Substitutions in a minibinder directed at a YhcH/YjgK/YiaL family protein

Target, a YhcH/YjgK/YiaL family protein: MIIGNIEHLDRIPYLPQKLKNAIEYVRDNVNANTPLGRYEIDENIFFMVSDNSTRLATDANPEYHRRYIDIQIVLNGAEGMAFSALPAHTEVIEDRLIQDDIAFVKTPSEETMFIAHANDFVIFYPGELHKPLCAINQQLAKIRKVVVKVDINCL

Starting minibinder, 78 residues: MDTERAVEFALEQFREETGDEDATAAVDPEQSGPLYWTILIDQPDDDRRYEVVVELLLSGELVIRSSYAGKPPRFRRR

Computed backbone of the complex, before any changes:
């Protein structure tokens, strides 16, 4: 996983070029007036502009993917993202990897919380456990975010 | 019962955000499970299909996990 800010990509040496290009595309083309929806950059890369509701971290299960890299970018508001440095390793609660490229697992005993502000991003590779949309200081909020999906096979 | 709650929840939020009172909603059973539902929303005058993902929290509450249009609309005719 890689943590960064869309305005400071030069701080991340050796960022895969397709990931860098996707982030730059969002930075340069998505703004407050961009309609919610799915947008395709090419046949291997798409992104979704959405409004989301946060929920208490204790009320949610973390997830992972098998095919797509997630680039999760906060556009407006602030989002707690819990994650583990280990691959997904706890009990699988729901496996929809074939159907939806997602599985939910029980929260591991140790989590790291990152507070993402506007223009912050996190890149989650396939197999990397993450719990997005966590409330900050137990305060529920609405946020706007972009999730970029990059097929791992196109890197 | 939770599926009916999820459909109504998604449709209510969609109507509130778009103002479209004629929208209809249905669950996509291929992209739904006990923790989340993919709700497909259709508008009578728009060939775009919207996808709303509803998540069931451990508390039993529902939240909109994500809300977005599906594929871009096709050009009309042919």
């Amino acid at each position: 996983m890689i943590i960064g800010n869309i305005e400071h990509l030069d701080r991340i040496p050796y960022l895969p070029q397709k990931l860098k290009n996707a982030i730059e595309y969002v930075r340069d083309n998505v703004n407050a007036n961009t309609p919610l929806g799915r947008y395709e950059i090419d046949e291997n890369i798409f992104f979704m502009v959405s409004d989301n509701s946060t929920r208490l971290a204790t009320d949610a299960n973390p997830e992972y993917h098998r095919r797509y890299i997630d680039i999760q970018i906060v556009l407006n508001g602030a989002e707690g993202m819990a994650f583990s440095a280990l691959p997904a390793h706890t009990e699988v609660i729901e496996d929809r990897l074939i159907q939806d490229d997602i599985a939910f697992v029980k929260t591991p005993s140790e989590e790291t919380m990152f507070i993402a502000h506007a223009n912050d991003f996190v890149i989650f590779y396939p197999g990397e456990l993450h719990k997005p949309l966590c409330a900050i200081n137990q305060q529920l909020a609405k946020i706007r975010k972009v999730v970029v999906k990059v097929d791992i096979n196109c890197l | 019962m939770d599926t009916e709650r999820a459909v109504e929840f998604a449709l209510e939020q969609f109507r509130e955000e778009t103002g479209d009172e004629d929208a209809t909603a249905a669950v996509d059973p291929e992209q739904s499970g006990p923790l989340y539902w993919t709700i497909l929303i259709d508008q009578p005058d728009d060939d775009r299909r919207y996808e709303v993902v509803v998540e069931l929290l451990l508390s039993g509450e529902l939240v909109i996990r994500s809300s977005y249009a599906g594929k871009p609309p096709r050009f009309r005719r042919r």

The site centred on the target strand running from Met48 to Ser53, which lay beside the binder's fourth strand. Binder residues 55–59 met target Arg55 and Asp59, while binder residues 30–36 covered a patch of target Ile93, Glu94, Arg96, Asp100, Ile102 and Phe104. All structures, and all gains or losses in binding, were computed rather than measured.

Each variant was compared with the parent, the best design up to that point. Target residues are identified as such; all others belong to the binder.

(1) For this binder, Leu58→Lys was predicted to help binding greatly. Lysine kept leucine's packing and backbone hydrogen bonds with target Asp59, and added contact with target Asn61 and hydrogen bonds to target Thr107 and the target Ala60 backbone. A long, amine-tipped side chain probably suited this polar surface better. Ile64 also gained backbone pairing with target Ser53, and the variant became the parent.

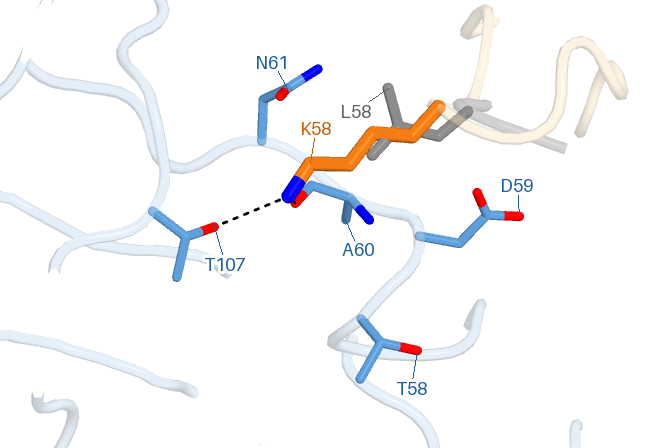
Leu58→Lys, with the old side chain in gray, the new one in orange, and target Asp59, Ala60, Asn61 and Thr107 in blue. Throughout, dashed lines are the polar contacts of just the one model drawn; the discussion ignores those that don't recur across predictions.

(2) Checked in silico, Tyr50→Trp looked like an upgrade. Tyrosine, on the third strand, had made no steady target contact, whereas the larger indole reached target Leu36, plausibly burying more nonpolar surface. Tyr68 also gained contact with target Arg38. Trp50 was carried forward with Lys58.

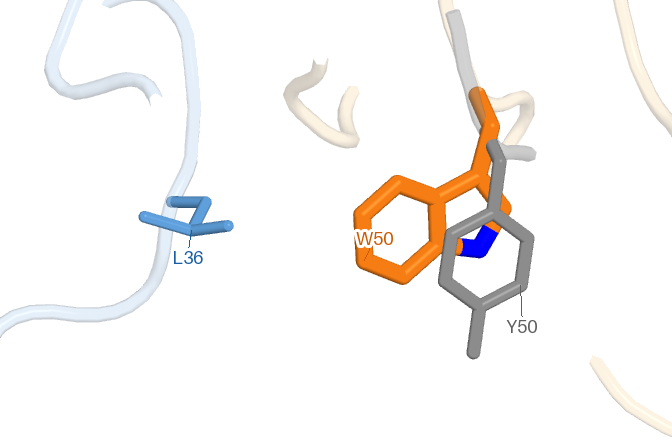
Tyr50→Trp beside target Leu36.

(3) For binding to the target, Leu35→Arg/Glu55→Gln/Pro72→Tyr/Arg78→Tyr was predicted to be harmful. Leu35 had nestled against target Ile93, Glu94 and Phe104, but arginine only grazed that patch. The salt bridge from Glu55 to target Arg55 became a hydrogen bond, and that from Arg78 to target Asp100 disappeared. Position 72 had no steady contact either way. Any of these losses could have contributed.

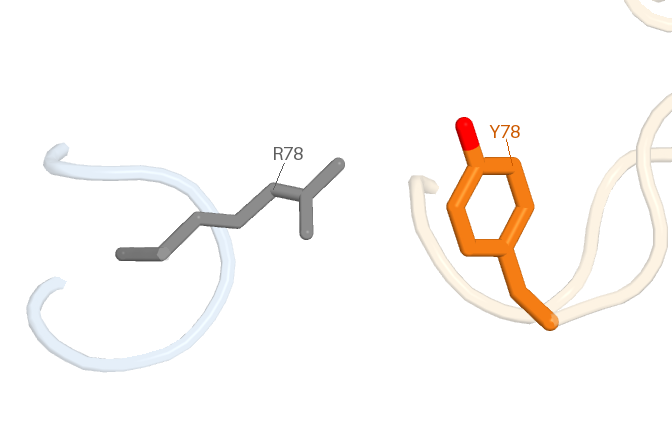
Arg78→Tyr, with the old binder laid onto the new pose and no target residue near enough to draw.

(4) The computed call on Glu55→Gln/Lys58→Pro/Ser59→Asp/Ser67→Ala was much worse. The variant could not be placed reliably, so its contacts were unknown. Proline lacks a backbone NH and could have disrupted the loop's hydrogen bonding to target Asp59, which the new aspartate might also have repelled. Neither effect was isolated.

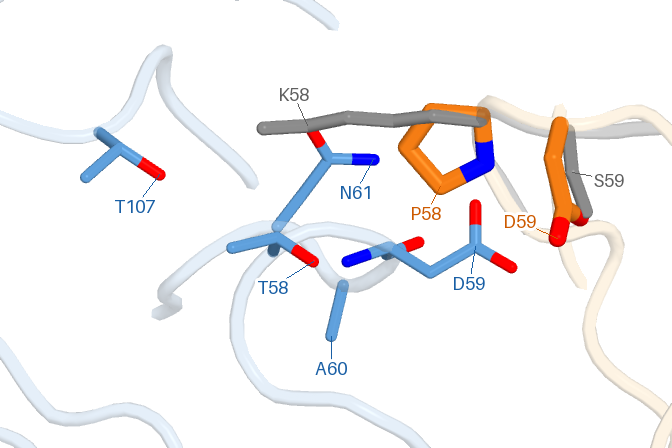
Lys58→Pro and Ser59→Asp laid onto the parent's pose, near target Asp59, Ala60, Asn61 and Thr107.

(5) In this binder, Tyr36→Asn/Ile64→Gln/Tyr68→Gln/Arg77→Trp was modelled as binding-neutral. Asn36 still touched target Phe104 but lost tyrosine's other contacts, including hydrogen bonds to target Arg96 and Asp100. Gln64 preserved the backbone pairing with target Ser53, Gln68 retained target Leu36 and Met48 from a broader footprint, and Trp77 made no steady contact. The contacts did not explain why these losses were tolerated. The parent was kept.

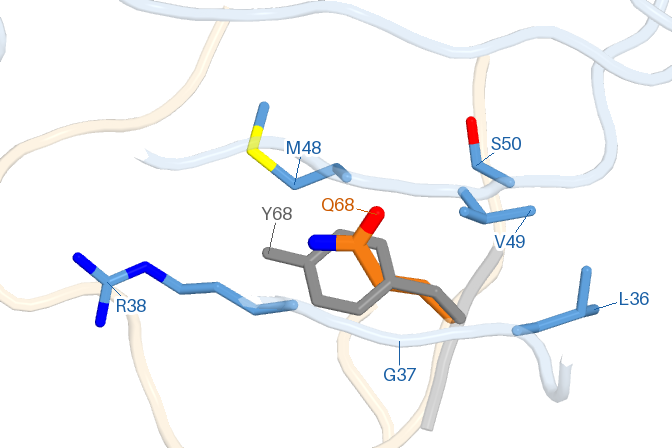
Tyr68→Gln with target Leu36, Gly37, Arg38, Met48 and Ser50.

(6) In silico, Glu30→Asp/Val63→Ile/Ile64→Lys/Tyr68→Glu looked like a major downgrade. Asp30 kept its backbone bond to target Arg96, and Ile63 reached target Arg55. Glu68 formed a salt bridge with target Arg38 but gave up target Leu36, Gly37 and Ser50. The binder shifted, and positions 64 and 67 lost their backbone pairing with target Ser53 and Asp51, suggesting that a new charge pair could not compensate for a loosened strand.

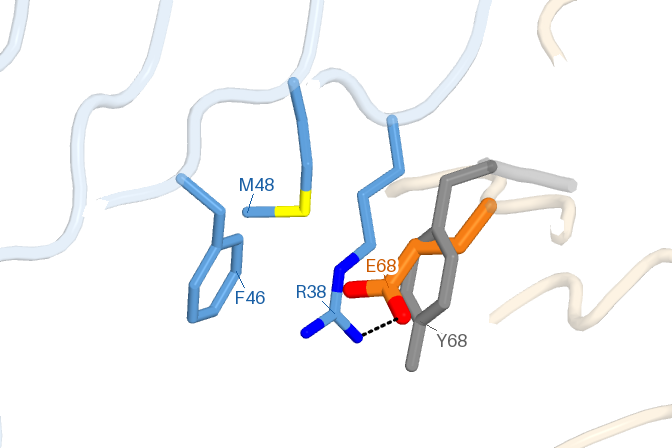
Tyr68→Glu with target Arg38, Phe46 and Met48, the old binder laid onto the new pose.

(7) For predicted binding, Ser66→Asp was very harmful. Serine had only brushed target Ser50, Asp51 and Asn52. Aspartate gained a hydrogen bond to target Asn52, but Ile64 and Ser67, on either side, lost their backbone pairing. Repulsion from target Asp51 may have pushed the strands apart.

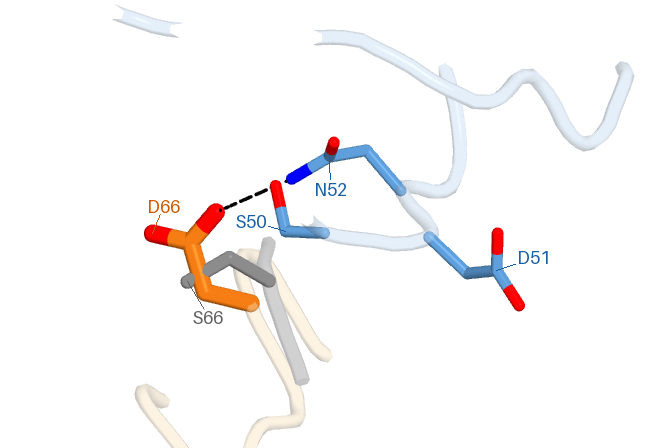
Ser66→Asp opposite target Ser50, Asp51 and Asn52.

(8) For Gly33→Lys, the computed verdict was much worse. Lysine leaned on target Glu94 and Arg96, which glycine had scarcely reached, but its loop neighbours lost contacts: Glu30 with target Arg96, Pro34 with target Glu94, and Leu35 with target Ile93. The loop may have depended on glycine's small size or backbone freedom.

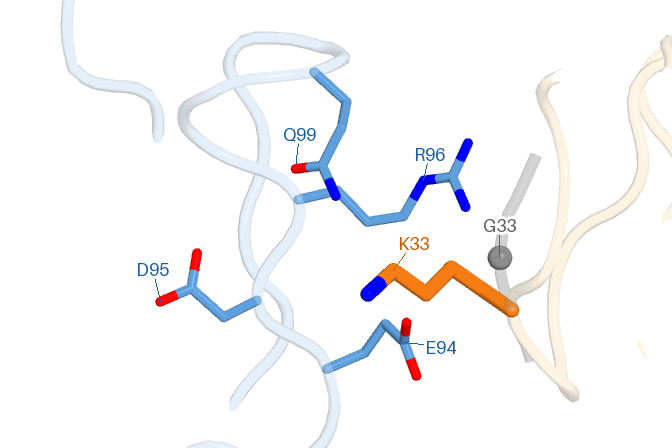
Gly33→Lys with target Glu94, Asp95, Arg96 and Gln99.

(9) For this binder, Glu30→Gly/Ser32→Thr/Arg76→His/Arg78→Val was predicted to hinder binding severely. Thr32 kept a backbone hydrogen bond to target Arg96, but Gly30 did not. His76 removed a like-charge approach to target Arg38, while Val78 forfeited the salt bridge to target Asp100. The binder moved, and Leu35 came away from target Glu94 and Phe104. No single substitution could be blamed.

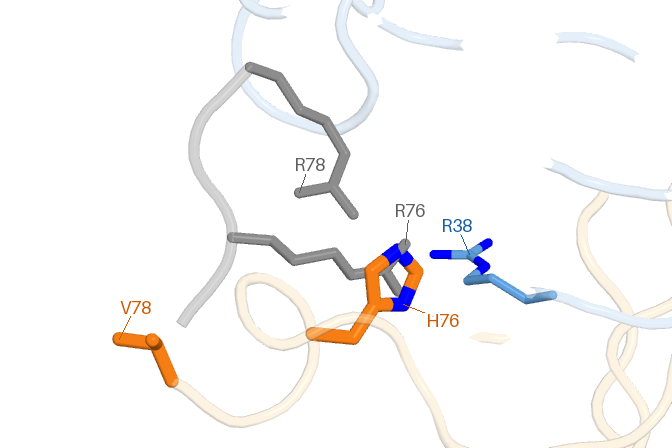
Arg78→Val and Arg76→His with target Arg38, the old binder laid onto the new pose.

(10) Checked in silico, Tyr36→Leu looked like an even trade. Leucine, on the second strand, kept contact with target Phe104 and lost those with target Glu94, Arg96, Asp100 and Ile102. As with asparagine in variant 5, tyrosine's hydrogen bonds seemed dispensable, perhaps because water could replace them. The parent was unchanged.

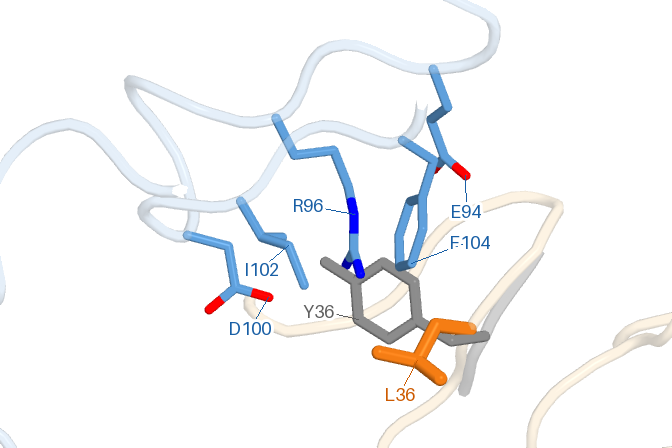
Tyr36→Leu with target Glu94, Arg96, Asp100, Ile102 and Phe104.

(11) For binding to the target, Arg65→Asn was computed to be detrimental. The backbone hydrogen bond to target Asn52 survived, but the salt bridge to target Glu63 went, along with an unfavorable approach to target Arg55. Tyr68 also lost contact with target Arg38, so the cost may have been partly indirect.

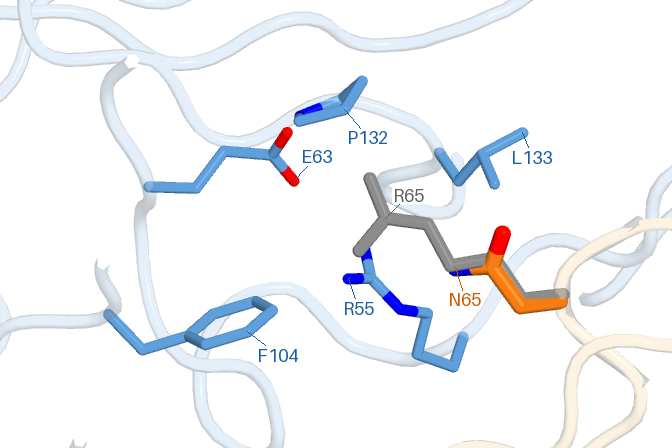
Arg65→Asn with target Arg55, Glu63, Phe104, Pro132 and Leu133.

(12) The predicted call on Leu35→Pro/Glu55→Met/Lys58→Pro/Tyr68→Glu was far worse. No dependable binding geometry emerged. Prolines replaced residues whose backbones had bonded to target Glu94 and Asp59, methionine could not form the salt bridge to target Arg55, and the aromatic ring at 68 was removed. Their separate contributions were unresolved.

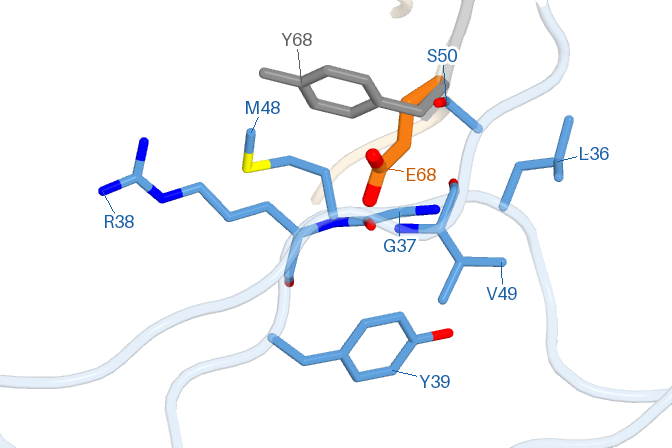
Tyr68→Glu laid onto the parent's pose, with target Leu36, Gly37, Arg38, Met48 and Ser50.

(13) In this binder, Ser59→His was predicted to hinder binding. Serine had hydrogen-bonded to target Asp59 through both side chain and backbone. Histidine made only glancing contact, and Lys58 lost a backbone bond to the same residue. A small hydroxyl probably fitted against the carboxylate where a bulky ring could not.

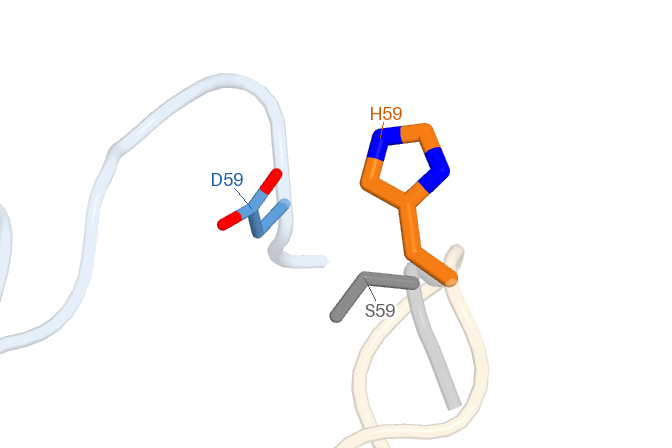
Ser59→His beside target Asp59.

(14) Assessed in silico, Gln31→Arg/Tyr36→Leu/Ser66→Ala/Ser67→Met looked like an upgrade. Arg31 kept contact with target Asp100 and added a backbone hydrogen bond to target Arg96, despite lying near target Arg38. Leu36 rested on target Phe104, Ala66 remained in light contact, and Met67 preserved the backbone pairing with target Asp51. Val63 gained contact with target Ser53, while Glu30 and Ile64 each lost some hydrogen bonding. Since Tyr36→Leu alone had been neutral, the gain presumably involved the other substitutions. All four entered the new parent.

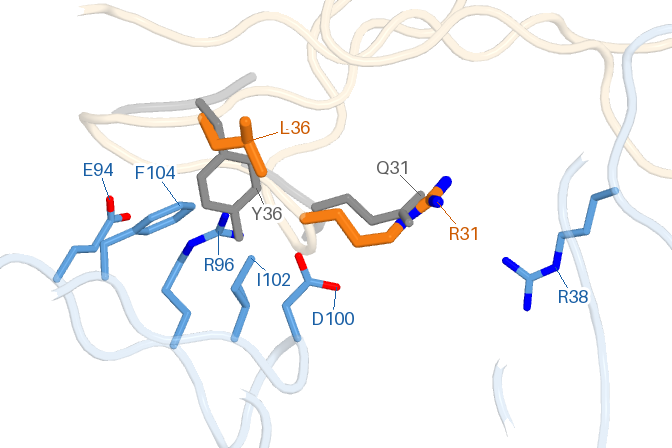
Tyr36→Leu and Gln31→Arg with target Arg38, Arg96, Asp100 and Phe104.

(15) For modelled binding, Tyr68→Asn was harmful. Asparagine stayed against target Leu36, Gly37 and Ser50 but no longer reached target Arg38 or Met48. The longer glutamine, tolerated among the changes of variant 5, had retained target Met48, so reach may have mattered more than aromaticity.

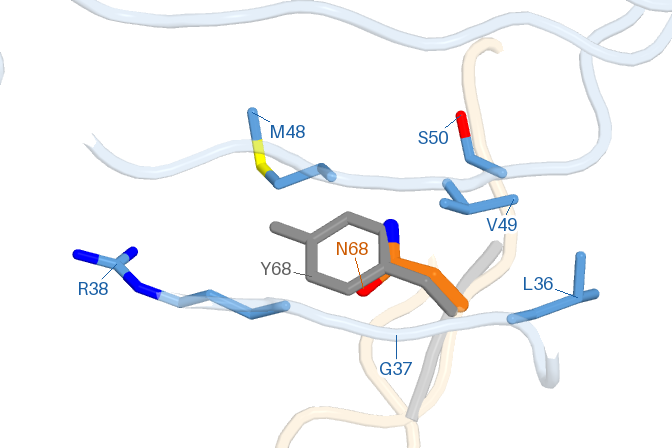
Tyr68→Asn with target Leu36, Gly37, Arg38, Met48 and Ser50.

(16) For Arg65→Asn, repeated on the newer parent, the computed call was no difference. The salt bridge to target Glu63 and the repulsion from target Arg55 again vanished together, possibly offsetting each other. Unlike in variant 11, Tyr68 lost no contact, which may account for the milder result. The substitution was not adopted.

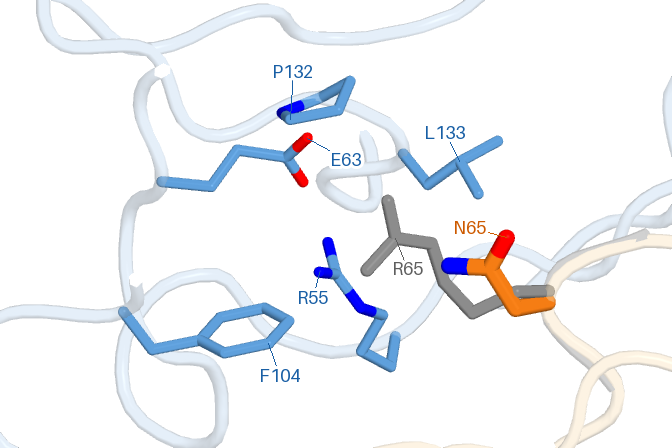
Arg65→Asn near target Arg55, Glu63, Pro132 and Leu133.

(17) For this binder, Glu17→Arg was predicted to be binding-neutral. This helix position exchanged a salt bridge with target Lys142 for one with target Asp51, while approaching target Arg144. The mixed charges there apparently offered a partner to either sign. Glu17 was retained.

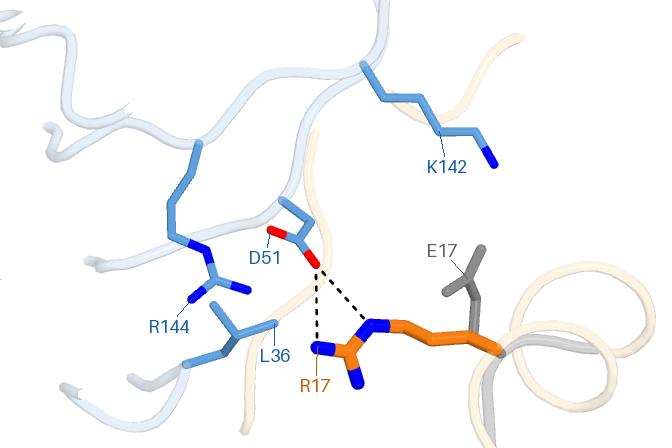
Glu17→Arg with target Leu36, Asp51, Lys142 and Arg144.

The best design was variant 14, carrying Gln31→Arg/Tyr36→Leu/Tyr50→Trp/Leu58→Lys/Ser66→Ala/Ser67→Met. It was predicted to bind far better than the starting design, through a confidently modelled interface.

Final sequence: MDTERAVEFALEQFREETGDEDATAAVDPERSGPLLWTILIDQPDDDRRWEVVVELLKSGELVIRAMYAGKPPRFRRR

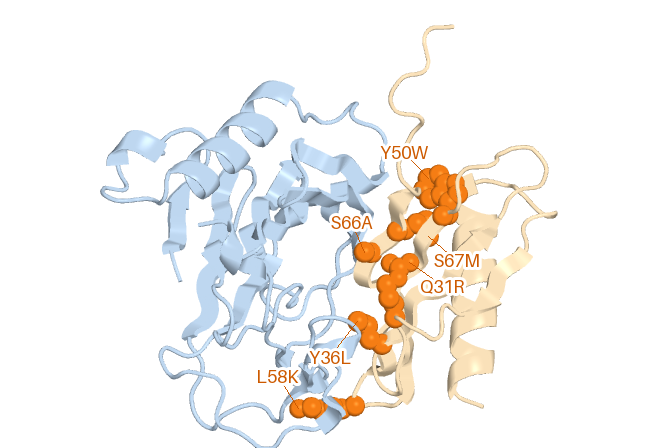
The final complex, with the target in pale blue, the binder in pale orange, and side chains that differ from the start as orange spheres.

Overall, the predictions favored a binder whose fourth strand paired with the target backbone, through position 64 to target Ser53, 67 to target Asp51, and 69 to target Leu36 and Arg38. Along that strand they favored a small, uncharged residue at 66 and a side chain with tyrosine's reach at 68, with tryptophan at 50 covering target Leu36. Around target Asp59 they favored lysine at 58 and serine at 59. Leucine at 35 and glutamate at 55 also appeared worth keeping, although they were changed only in combination. Positions 17 and 36 were tolerant, and the value of Arg65 depended on the parent. The predictions disfavored aspartate at 66, lysine in place of Gly33, histidine at 59, asparagine at 68, and combinations that put proline in the contact loops or glutamate at 68. New side-chain contacts tended not to improve predicted binding when they came at the expense of strand pairing or the seating of a loop.